# Nanobody substitutions at a mixed polar and nonpolar site on sirohydrochlorin chelatase

The site on sirohydrochlorin chelatase from Sessilibacter corallicola posed a problem of mixed chemistry. Acidic, basic and amide side chains lay among a few nonpolar ones, so a binder had to cover hydrophobic surface without stranding polar groups. All structures and outcomes here were computed, and no affinity was measured.

Target sequence: MSNPIHENAKCLLIMAHGSRAQQANDEFAAIVEKMKPLLASYQHVEAIFLELCEPSMKRAVEKNYQLGFRKFDIYPMFFNKGKHVGVDIPNQIDACLAEFKNTDIKQLDYFGSFDSFADSMVKHIEQQ

Starting nanobody (VHH): EVQLVESGGGLVQPGGSLRLSCAASGRTSNTYGMGWYRQAPGKGRELVAGIVVRSGGTGYADSVKGRFTISRDNAKNTLYLQMNSLRPEDTAVYYCAFIILLNPRYSGDYTIYWGQGTLVTVSS

Here is the predicted structure of the unmutated complex.
Amino acid sequence: MSNPIHENAKCLLIMAHGSRAQQANDEFAAIVEKMKPLLASYQHVEAIFLELCEPSMKRAVEKNYQLGFRKFDIYPMFFNKGKHVGVDIPNQIDACLAEFKNTDIKQLDYFGSFDSFADSMVKHIEQQ
Amino acid sequence: EVQLVESGGGLVQPGGSLRLSCAASGRTSNTYGMGWYRQAPGKGRELVAGIVVRSGGTGYADSVKGRFTISRDNAKNTLYLQMNSLRPEDTAVYYCAFIILLNPRYSGDYTIYWGQGTLVTVSS
């Protein structure tokens, strides 16, 4: 009797900038927790921060690498492309690829590039 | 503090099966994940399989995919490794590990606790 579905976990790391105001970091983490049960394509989902709060991308990748995770998607929760989306995040990905062998780390399109973003904001504003 | 006790190792012929258990006691409420590692003579310790507690996501070393299955019993705080189609190269001391978060709100700080190991020998 065997039911060996041996999935290699694909991990989604949802990145915020990070804030010295810990309440802001807590709020972001809570949003990610609400997203987890809705993200069927991923075996693990985790909030990470570019700076000012843990975990960083490196710490999150390291921790999950120790549990056998080798595939990571990075979702930047940023309104604009800017230096962070265009330079800083790719540099962190490159550093992780160099340190954690046999990993596949992909940067997804950032939040602000979402086509329906303006429509969603109009709905939210007009419901208040 | 966390204490880990492995069991289920032994001598088995190639093609056989074994089931390892790891019982955890102590402060385990902040467990992020658990894993099995192994160390063969003259080699470094290597990952075999891991599982994340909250998501249930699992990872396996390429050398054991399709043959080994990691699982847990949350109620008993016990980690298992089902090892099928065993090969002589699977011979090693097997260690369980628990990754415990120092701060349950933020997962950047953690400690890894190790068991003392259980020997698995695959030989005809």
């Amino acid at each position: 009797m065997s039911n060996p579905i041996h999935e290699n976990a694909k991990c989604l790391l949802i990145m915020a900038h990070g804030s010295r105001a810990q309440q802001a970091n807590d709020e972001f983490a809570a949003i990610v927790e609400k997203m987890k049960p809705l993200l069927a394509s991923y075996q693990h989902v985790e909030a990470i921060f570019l700076e000012l709060c843990e975990p960083s991308m490196k710490r999150a990748v390291e921790k999950n690498y120790q549990l056998g995770f080798r595939k990571f998607d990075i979702y930047p929760m940023f309104f604009n492309k800017g230096k962070h989306v265009g330079v800083d995040i790719p540099n962190q990905i490159d550093a992780c690829l160099a340190e954690f062998k046999n990993t596949d780390i992909k940067q997804l399109d950032y939040f602000g590039s979402f086509d329906s973003f303006a429509d969603s904001m109009v709905k939210h504003i007009e419901q208040q | 503090e966390v204490q880990l006790v492995e069991s289920g190792g032994g001598l088995v012929q190639p093609g056989g099966s074994l089931r390892l258990s790891c019982a955890a006691s102590g402060r385990t409420s902040n467990t992020y994940g658990m894993g099995w590692y192994r160390q063969a003579p003259g080699k470094g310790r290597e990952l075999v399989a891991g599982i994340v507690v909250r998501s249930g996501g699992t990872g396996y070393a390429d050398s054991v995919k399709g043959r080994f299955t990691i699982s847990r019993d949350n109620a008993k705080n016990t980690l298992y490794l089902q090892m099928n189609s065993l090969r002589p190269e699977d011979t090693a001391v097997y260690y369980c590990a628990f990754i415990i978060l120092l701060n349950p709100r933020y997962s950047g700080d953690y400690t890894i606790y190790w068991g003392q190991g259980t020997l698995v020998t695959v030989s005809s």

Numbering is sequential along each chain and follows no antibody scheme. Every substitution was in the binder, and each design was built from and compared with the current lead, initially the starting nanobody.

## p.Gly57Tyr

With p.Gly57Tyr in CDR2, the nanobody was predicted to bind more tightly. Glycine had only grazed target Gln43 and Phe69, whereas tyrosine packed against both and against Ala9. The ring probably covered surface that a residue without a side chain could not reach. Binder Lys65 also gained contact with target His6, while binder Val52 lost target Phe69. This design became the current lead.

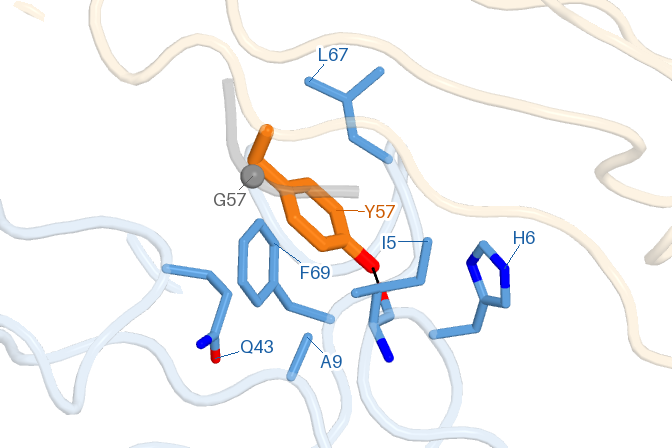
The p.Gly57Tyr substitution near target Ala9, Gln43 and Phe69, with the old side chain gray, the new one orange and target residues blue. Dashes in these pictures mark polar contacts in a single prediction; the text follows the consensus of the predictions, so the two can differ.

## p.Tyr57Glu/p.Tyr110Ile

Predicted affinity fell sharply with p.Tyr57Glu/p.Tyr110Ile, in CDR2 and CDR3 respectively. The complex could not be modelled with confidence, leaving the new contacts unknown. The pair removed both the ring against target Ala9, Gln43 and Phe69 and a tyrosine that had packed on target Arg59 and Lys63 and hydrogen-bonded to Glu62. Either change could have been responsible.

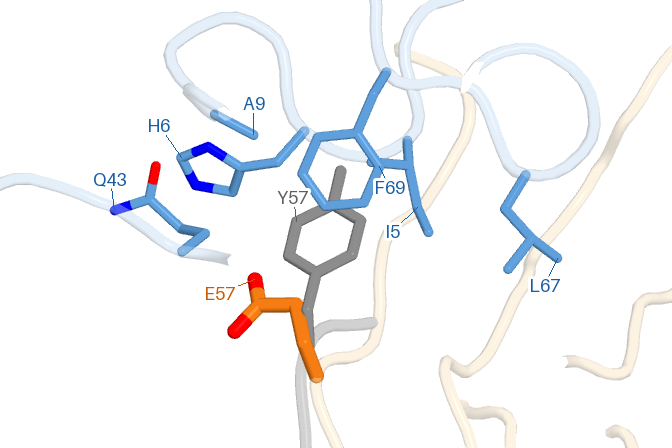
The p.Tyr57Glu substitution with target Ala9, Gln43 and Phe69.

## p.Tyr106Thr/p.Ile112Gly

The CDR3 pair p.Tyr106Thr/p.Ile112Gly left predicted affinity about the same. Tyr106 had hydrogen-bonded to target Gln22 and packed against Gln22, Cys53 and Glu54. Threonine kept only Glu54, adding a hydrogen bond to its backbone, and Gly112 gave up isoleucine's packing on target Gln66. Neither large side chain appeared essential, but the current lead was retained.

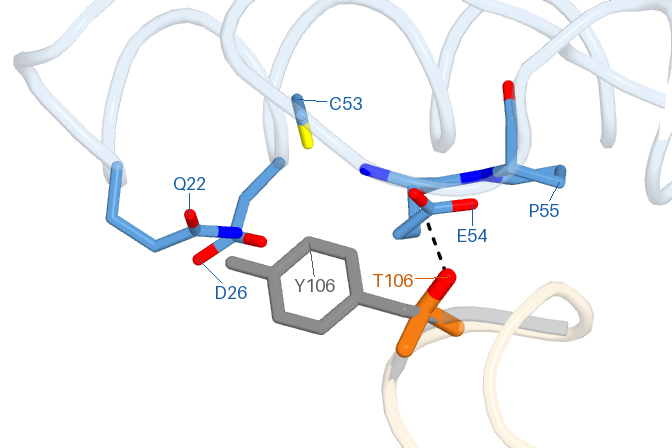
The p.Tyr106Thr substitution with target Gln22, Cys53 and Glu54.

## p.Tyr106Leu

Predicted binding was essentially unchanged by p.Tyr106Leu. Leucine packed on target Glu33 instead of Gln22, Cys53 and Glu54. Nearby, binder Ser107 lost its hydrogen bond to target Glu46, and binder Asp109 approached the like-charged target Glu54. Tolerance of this rearrangement suggested that this part of CDR3 was adaptable. The substitution was not kept.

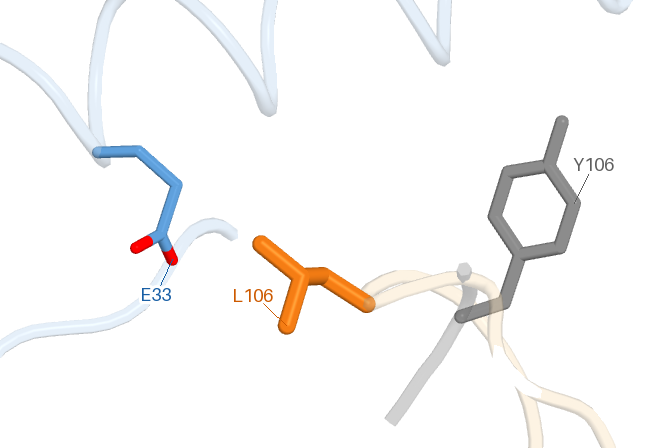
The p.Tyr106Leu substitution near target Glu33, with the old binder laid onto the new pose.

## p.Tyr57Thr/p.Gly108Tyr

The design carrying p.Tyr57Thr/p.Gly108Tyr was predicted to bind much more weakly, and no reliable pose emerged. It shortened the CDR2 side chain facing target Phe69 and enlarged a CDR3 glycine whose backbone had hydrogen-bonded to target Arg59. Tyrosine may have crowded that close approach, but the two effects could not be separated.

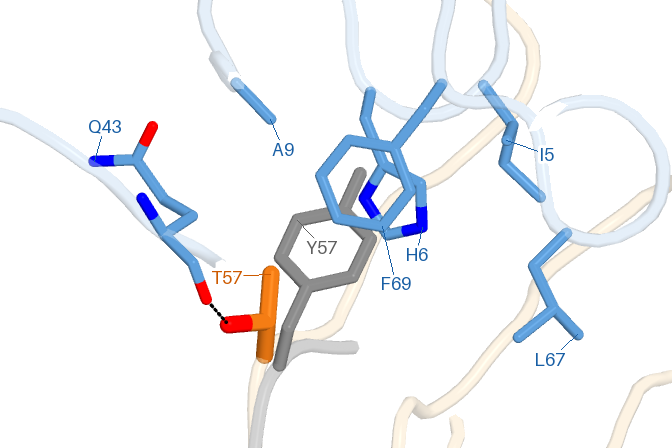
The p.Tyr57Thr substitution with target Ala9, Gln43 and Phe69.

## p.Tyr32Phe

In CDR1, p.Tyr32Phe made no appreciable difference to predicted affinity. Removing the hydroxyl eliminated hydrogen bonds to target His44, Glu46 and Asn64, while the ring still packed against His44, Lys63, Asn64 and Leu67. The ring therefore seemed to matter more, perhaps because the hydrogen bonds only repaid the cost of taking the hydroxyl out of water. The current lead kept tyrosine.

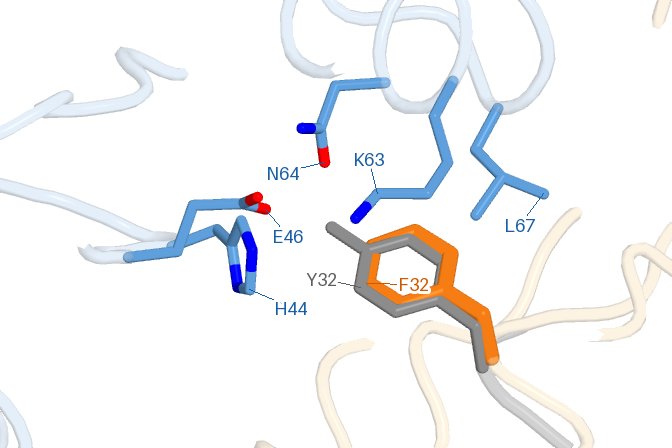
The p.Tyr32Phe substitution among target His44, Glu46, Lys63, Asn64 and Leu67.

## p.Tyr110Phe/p.Ile112Asn

Predicted affinity rose with p.Tyr110Phe/p.Ile112Asn in CDR3. Phe110 lost tyrosine's hydrogen bond to target Glu62 but packed against Arg59, Glu62 and Lys63, and its backbone hydrogen-bonded to Arg59. Asn112 replaced packing on target Gln66 with a hydrogen bond, and binder framework Leu47 gained contact with target Ile5. A ring plausibly suited the methylene groups of the charged side chains, and an amide suited glutamine, although neither substitution was isolated. Both entered the current lead.

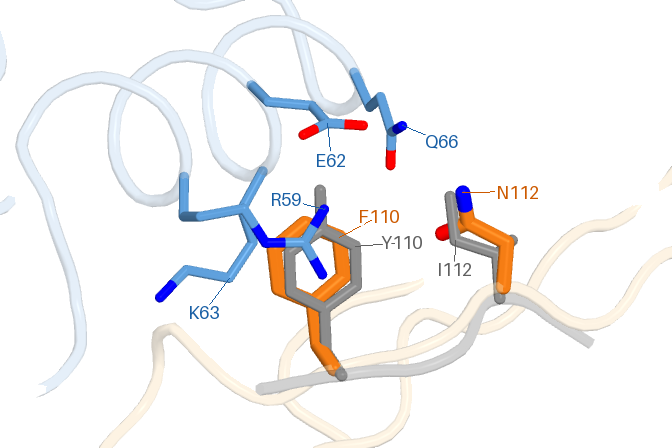
The p.Tyr110Phe/p.Ile112Asn pair with target Arg59, Glu62, Lys63 and Gln66.

## p.Ile99Thr

The single CDR3 substitution p.Ile99Thr caused a large fall in predicted affinity. Isoleucine had packed against target Lys63, Gln66 and Leu67, whereas threonine only brushed the first two. Binder Tyr32 also lost its packing on target Asn64. The shorter, more polar side chain probably left a hydrophobic part of the interface underfilled.

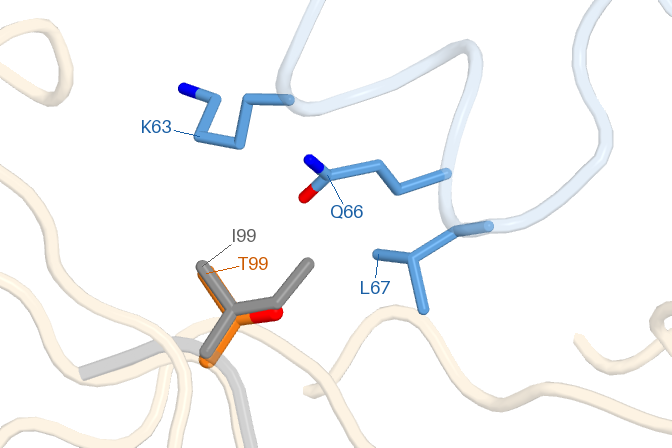
The p.Ile99Thr substitution facing target Lys63, Gln66 and Leu67.

## p.Tyr32Glu/p.Ser107Asn

Much weaker binding was predicted for p.Tyr32Glu/p.Ser107Asn, spanning CDR1 and CDR3. Glu32 formed a salt bridge with target Lys63, but sat near the like-charged Glu46 and lost the ring's contacts with His44, Asn64 and Leu67. Asn107 packed on target Pro55 in place of serine's hydrogen bonds to Glu46 and Lys63, and binder Tyr106 lost its contacts. One new salt bridge apparently could not offset the combined disruption.

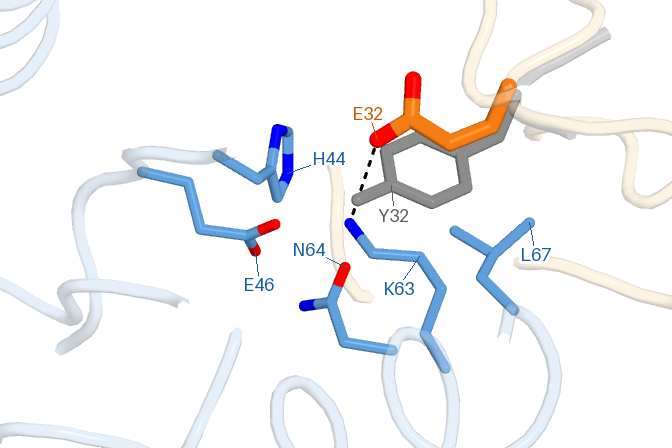
The p.Tyr32Glu substitution with target His44, Glu46, Lys63, Asn64 and Leu67.

## p.Tyr57Ser/p.Leu101Phe

Combining CDR2 and CDR3 changes in p.Tyr57Ser/p.Leu101Phe lowered predicted affinity markedly. Ser57 lost the packing on target Ala9, Gln43 and Phe69 and only skimmed His6. Phe101 packed on target Lys63, which leucine had hardly reached, while binder Ile99 lost that contact and binder Ser107 lost its bond to target Glu46. The new ring may have displaced its neighbours, compounding the loss in CDR2.

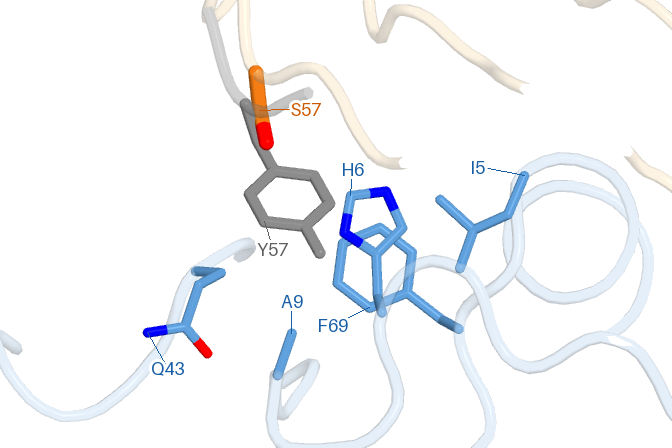
The p.Tyr57Ser substitution with target His6, Ala9, Gln43 and Phe69.

## p.Arg54Ser/p.Gly56Asn

The CDR2 pair p.Arg54Ser/p.Gly56Asn was predicted to bind more tightly. Arg54 had formed a salt bridge with target Glu33 but lay close to the positive Lys36. Serine had neither interaction and lightly touched target His44, and position 56 made no persistent contact before or after. Between them, binder Ser55 gained a hydrogen bond and packing with target His44. Relief of repulsion or better seating of the loop could explain the gain, and both substitutions were carried forward.

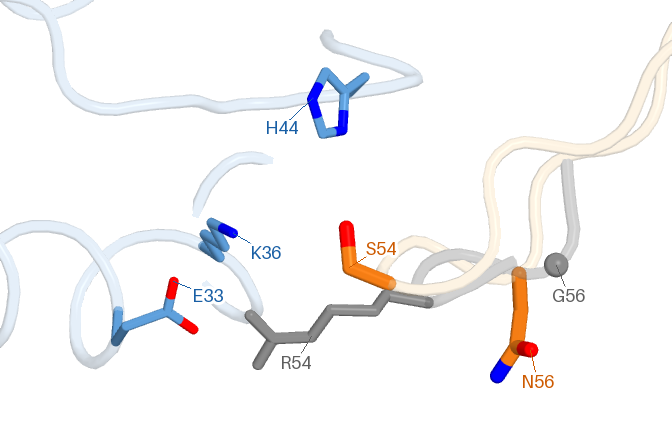
The p.Arg54Ser/p.Gly56Asn pair with target Glu33, Lys36 and His44.

## p.Arg105Tyr/p.Ser107Thr

With p.Arg105Tyr/p.Ser107Thr in CDR3, predicted affinity fell. Arg105 had packed on target Gln22 and formed a salt bridge with Asp26, whereas tyrosine found no stable partner. Thr107 preserved serine's hydrogen bonds to target Glu46 and Lys63 and added a backbone bond to Lys63. The lost charge pair was a plausible cause, although threonine could also have contributed.

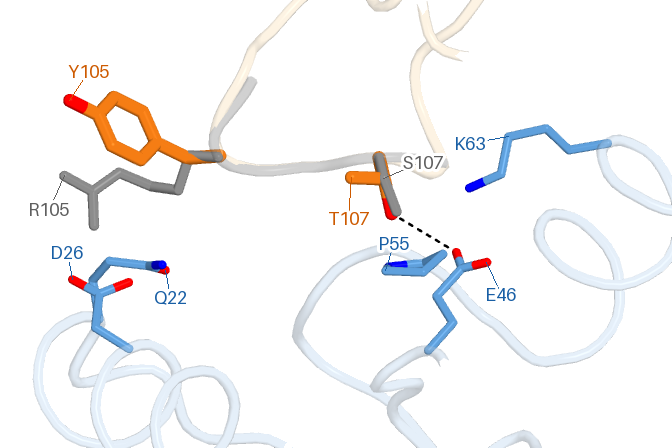
The p.Arg105Tyr/p.Ser107Thr pair with target Gln22, Asp26, Glu46 and Lys63.

## p.Ser107Thr/p.Asn112Ile

The CDR3 design p.Ser107Thr/p.Asn112Ile was predicted to bind more weakly. Thr107 kept the hydrogen bond to target Glu46 and packed on Pro55, but bonded to Lys63 only through its backbone. Ile112 traded the hydrogen bond to target Gln66 for packing. The loss of these polar contacts may have mattered. Threonine had now appeared in two designs with lower predicted affinity, but never alone.

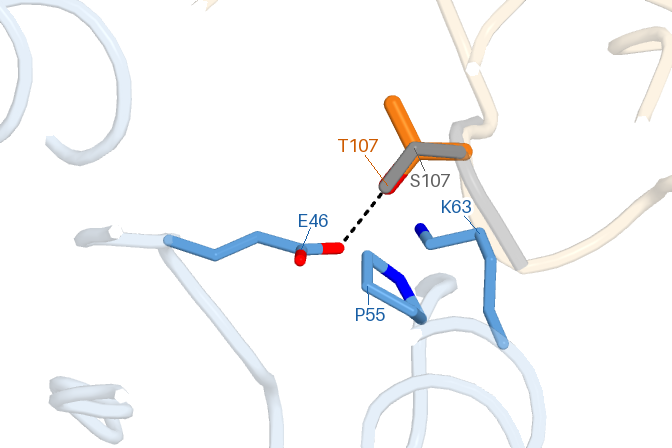
The p.Ser107Thr substitution with target Glu46, Pro55 and Lys63.

## p.Ser54Asn/p.Tyr106Trp

Predicted affinity declined with p.Ser54Asn/p.Tyr106Trp, in CDR2 and CDR3. Asn54 lost serine's light contact with target His44. Trp106 still packed on target Gln22, Cys53 and Glu54 but no longer hydrogen-bonded to Gln22. Binder Leu47 and Tyr57 also lost packing on target Ile5 and His6, respectively. Because position 106 had earlier tolerated losing that bond, the contacts offered no clear explanation.

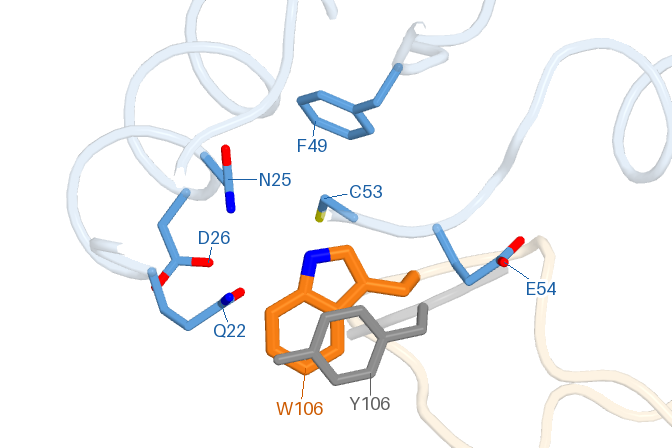
The p.Tyr106Trp substitution with target Gln22, Cys53 and Glu54.

## p.Ile99Phe/p.Arg105Ile

A steep fall in predicted affinity followed p.Ile99Phe/p.Arg105Ile in CDR3. Phe99 retained packing on target Leu67 but lost Lys63 and Gln66, and binder Tyr32 lost all its hydrogen bonds to the target. Ile105 gave up target Gln22 and could not form a salt bridge with Asp26. Alongside the threonine result, this suggested that position 99 needed shape as well as hydrophobicity, though arginine's removal confounded the comparison.

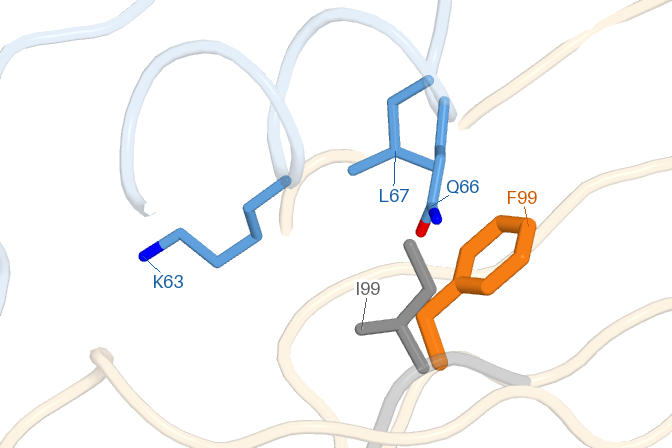
The p.Ile99Phe substitution facing target Lys63, Gln66 and Leu67.

## p.Tyr32Leu/p.Val52Arg

The CDR1 and CDR2 pair p.Tyr32Leu/p.Val52Arg was predicted to bind far more weakly, and its pose was too uncertain to assign contacts. Tyr32 and Val52 had both packed against target His44 and Leu67. Removing the ring, placing a long charged side chain beside it, or both may have disrupted this shared patch.

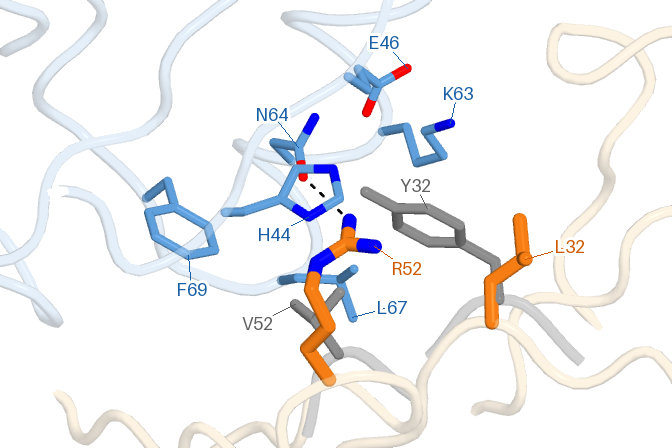
The p.Tyr32Leu/p.Val52Arg pair with target His44, Lys63, Leu67 and Phe69.

## Final design and preferences of the site

The best design carried p.Arg54Ser/p.Gly56Asn/p.Gly57Tyr/p.Tyr110Phe/p.Ile112Asn. It was predicted to bind much more tightly than the starting nanobody, and its modelled interface was moderately confident.

Final sequence: EVQLVESGGGLVQPGGSLRLSCAASGRTSNTYGMGWYRQAPGKGRELVAGIVVSSNYTGYADSVKGRFTISRDNAKNTLYLQMNSLRPEDTAVYYCAFIILLNPRYSGDFTNYWGQGTLVTVSS

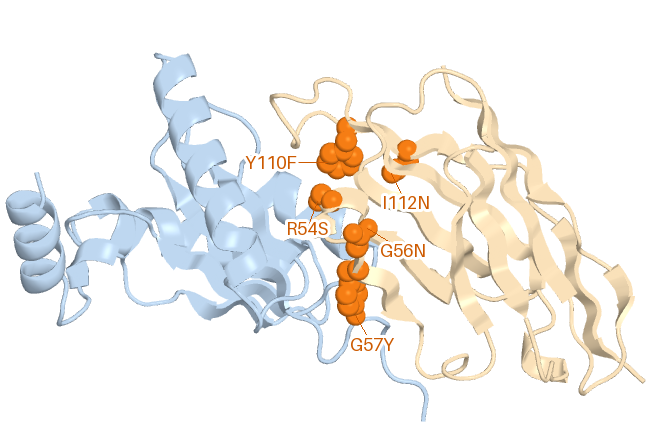
The whole final complex, with the target pale blue, the binder pale orange and side chains that differ from the start as orange spheres.

The predictions favored close nonpolar packing around target His44, Lys63 and Leu67, supplied by an aromatic ring at binder position 32, isoleucine at 99 and valine at 52. They also favored tyrosine at binder position 57, covering target Ala9, Gln43 and Phe69. Only positions 57 and 99 had shown an effect through single substitutions.

Evidence from paired substitutions supported binder Phe110 across target Arg59, Glu62 and Lys63, binder Asn112 at target Gln66, and binder Ser54 with Asn56 in CDR2. It also favored keeping a positive Arg105 opposite target Asp26, and the small Ser107 and Gly108 close to target Lys63 and Arg59. Binder position 106 was comparatively permissive.

The clearest change to avoid was a smaller, polar residue at binder position 99. The predictions also disfavored designs that removed the ring at 32 or 57, placed charge at 32, 52 or 57, or added bulk at 99, 101 or 108, although each of these was seen only alongside a second substitution.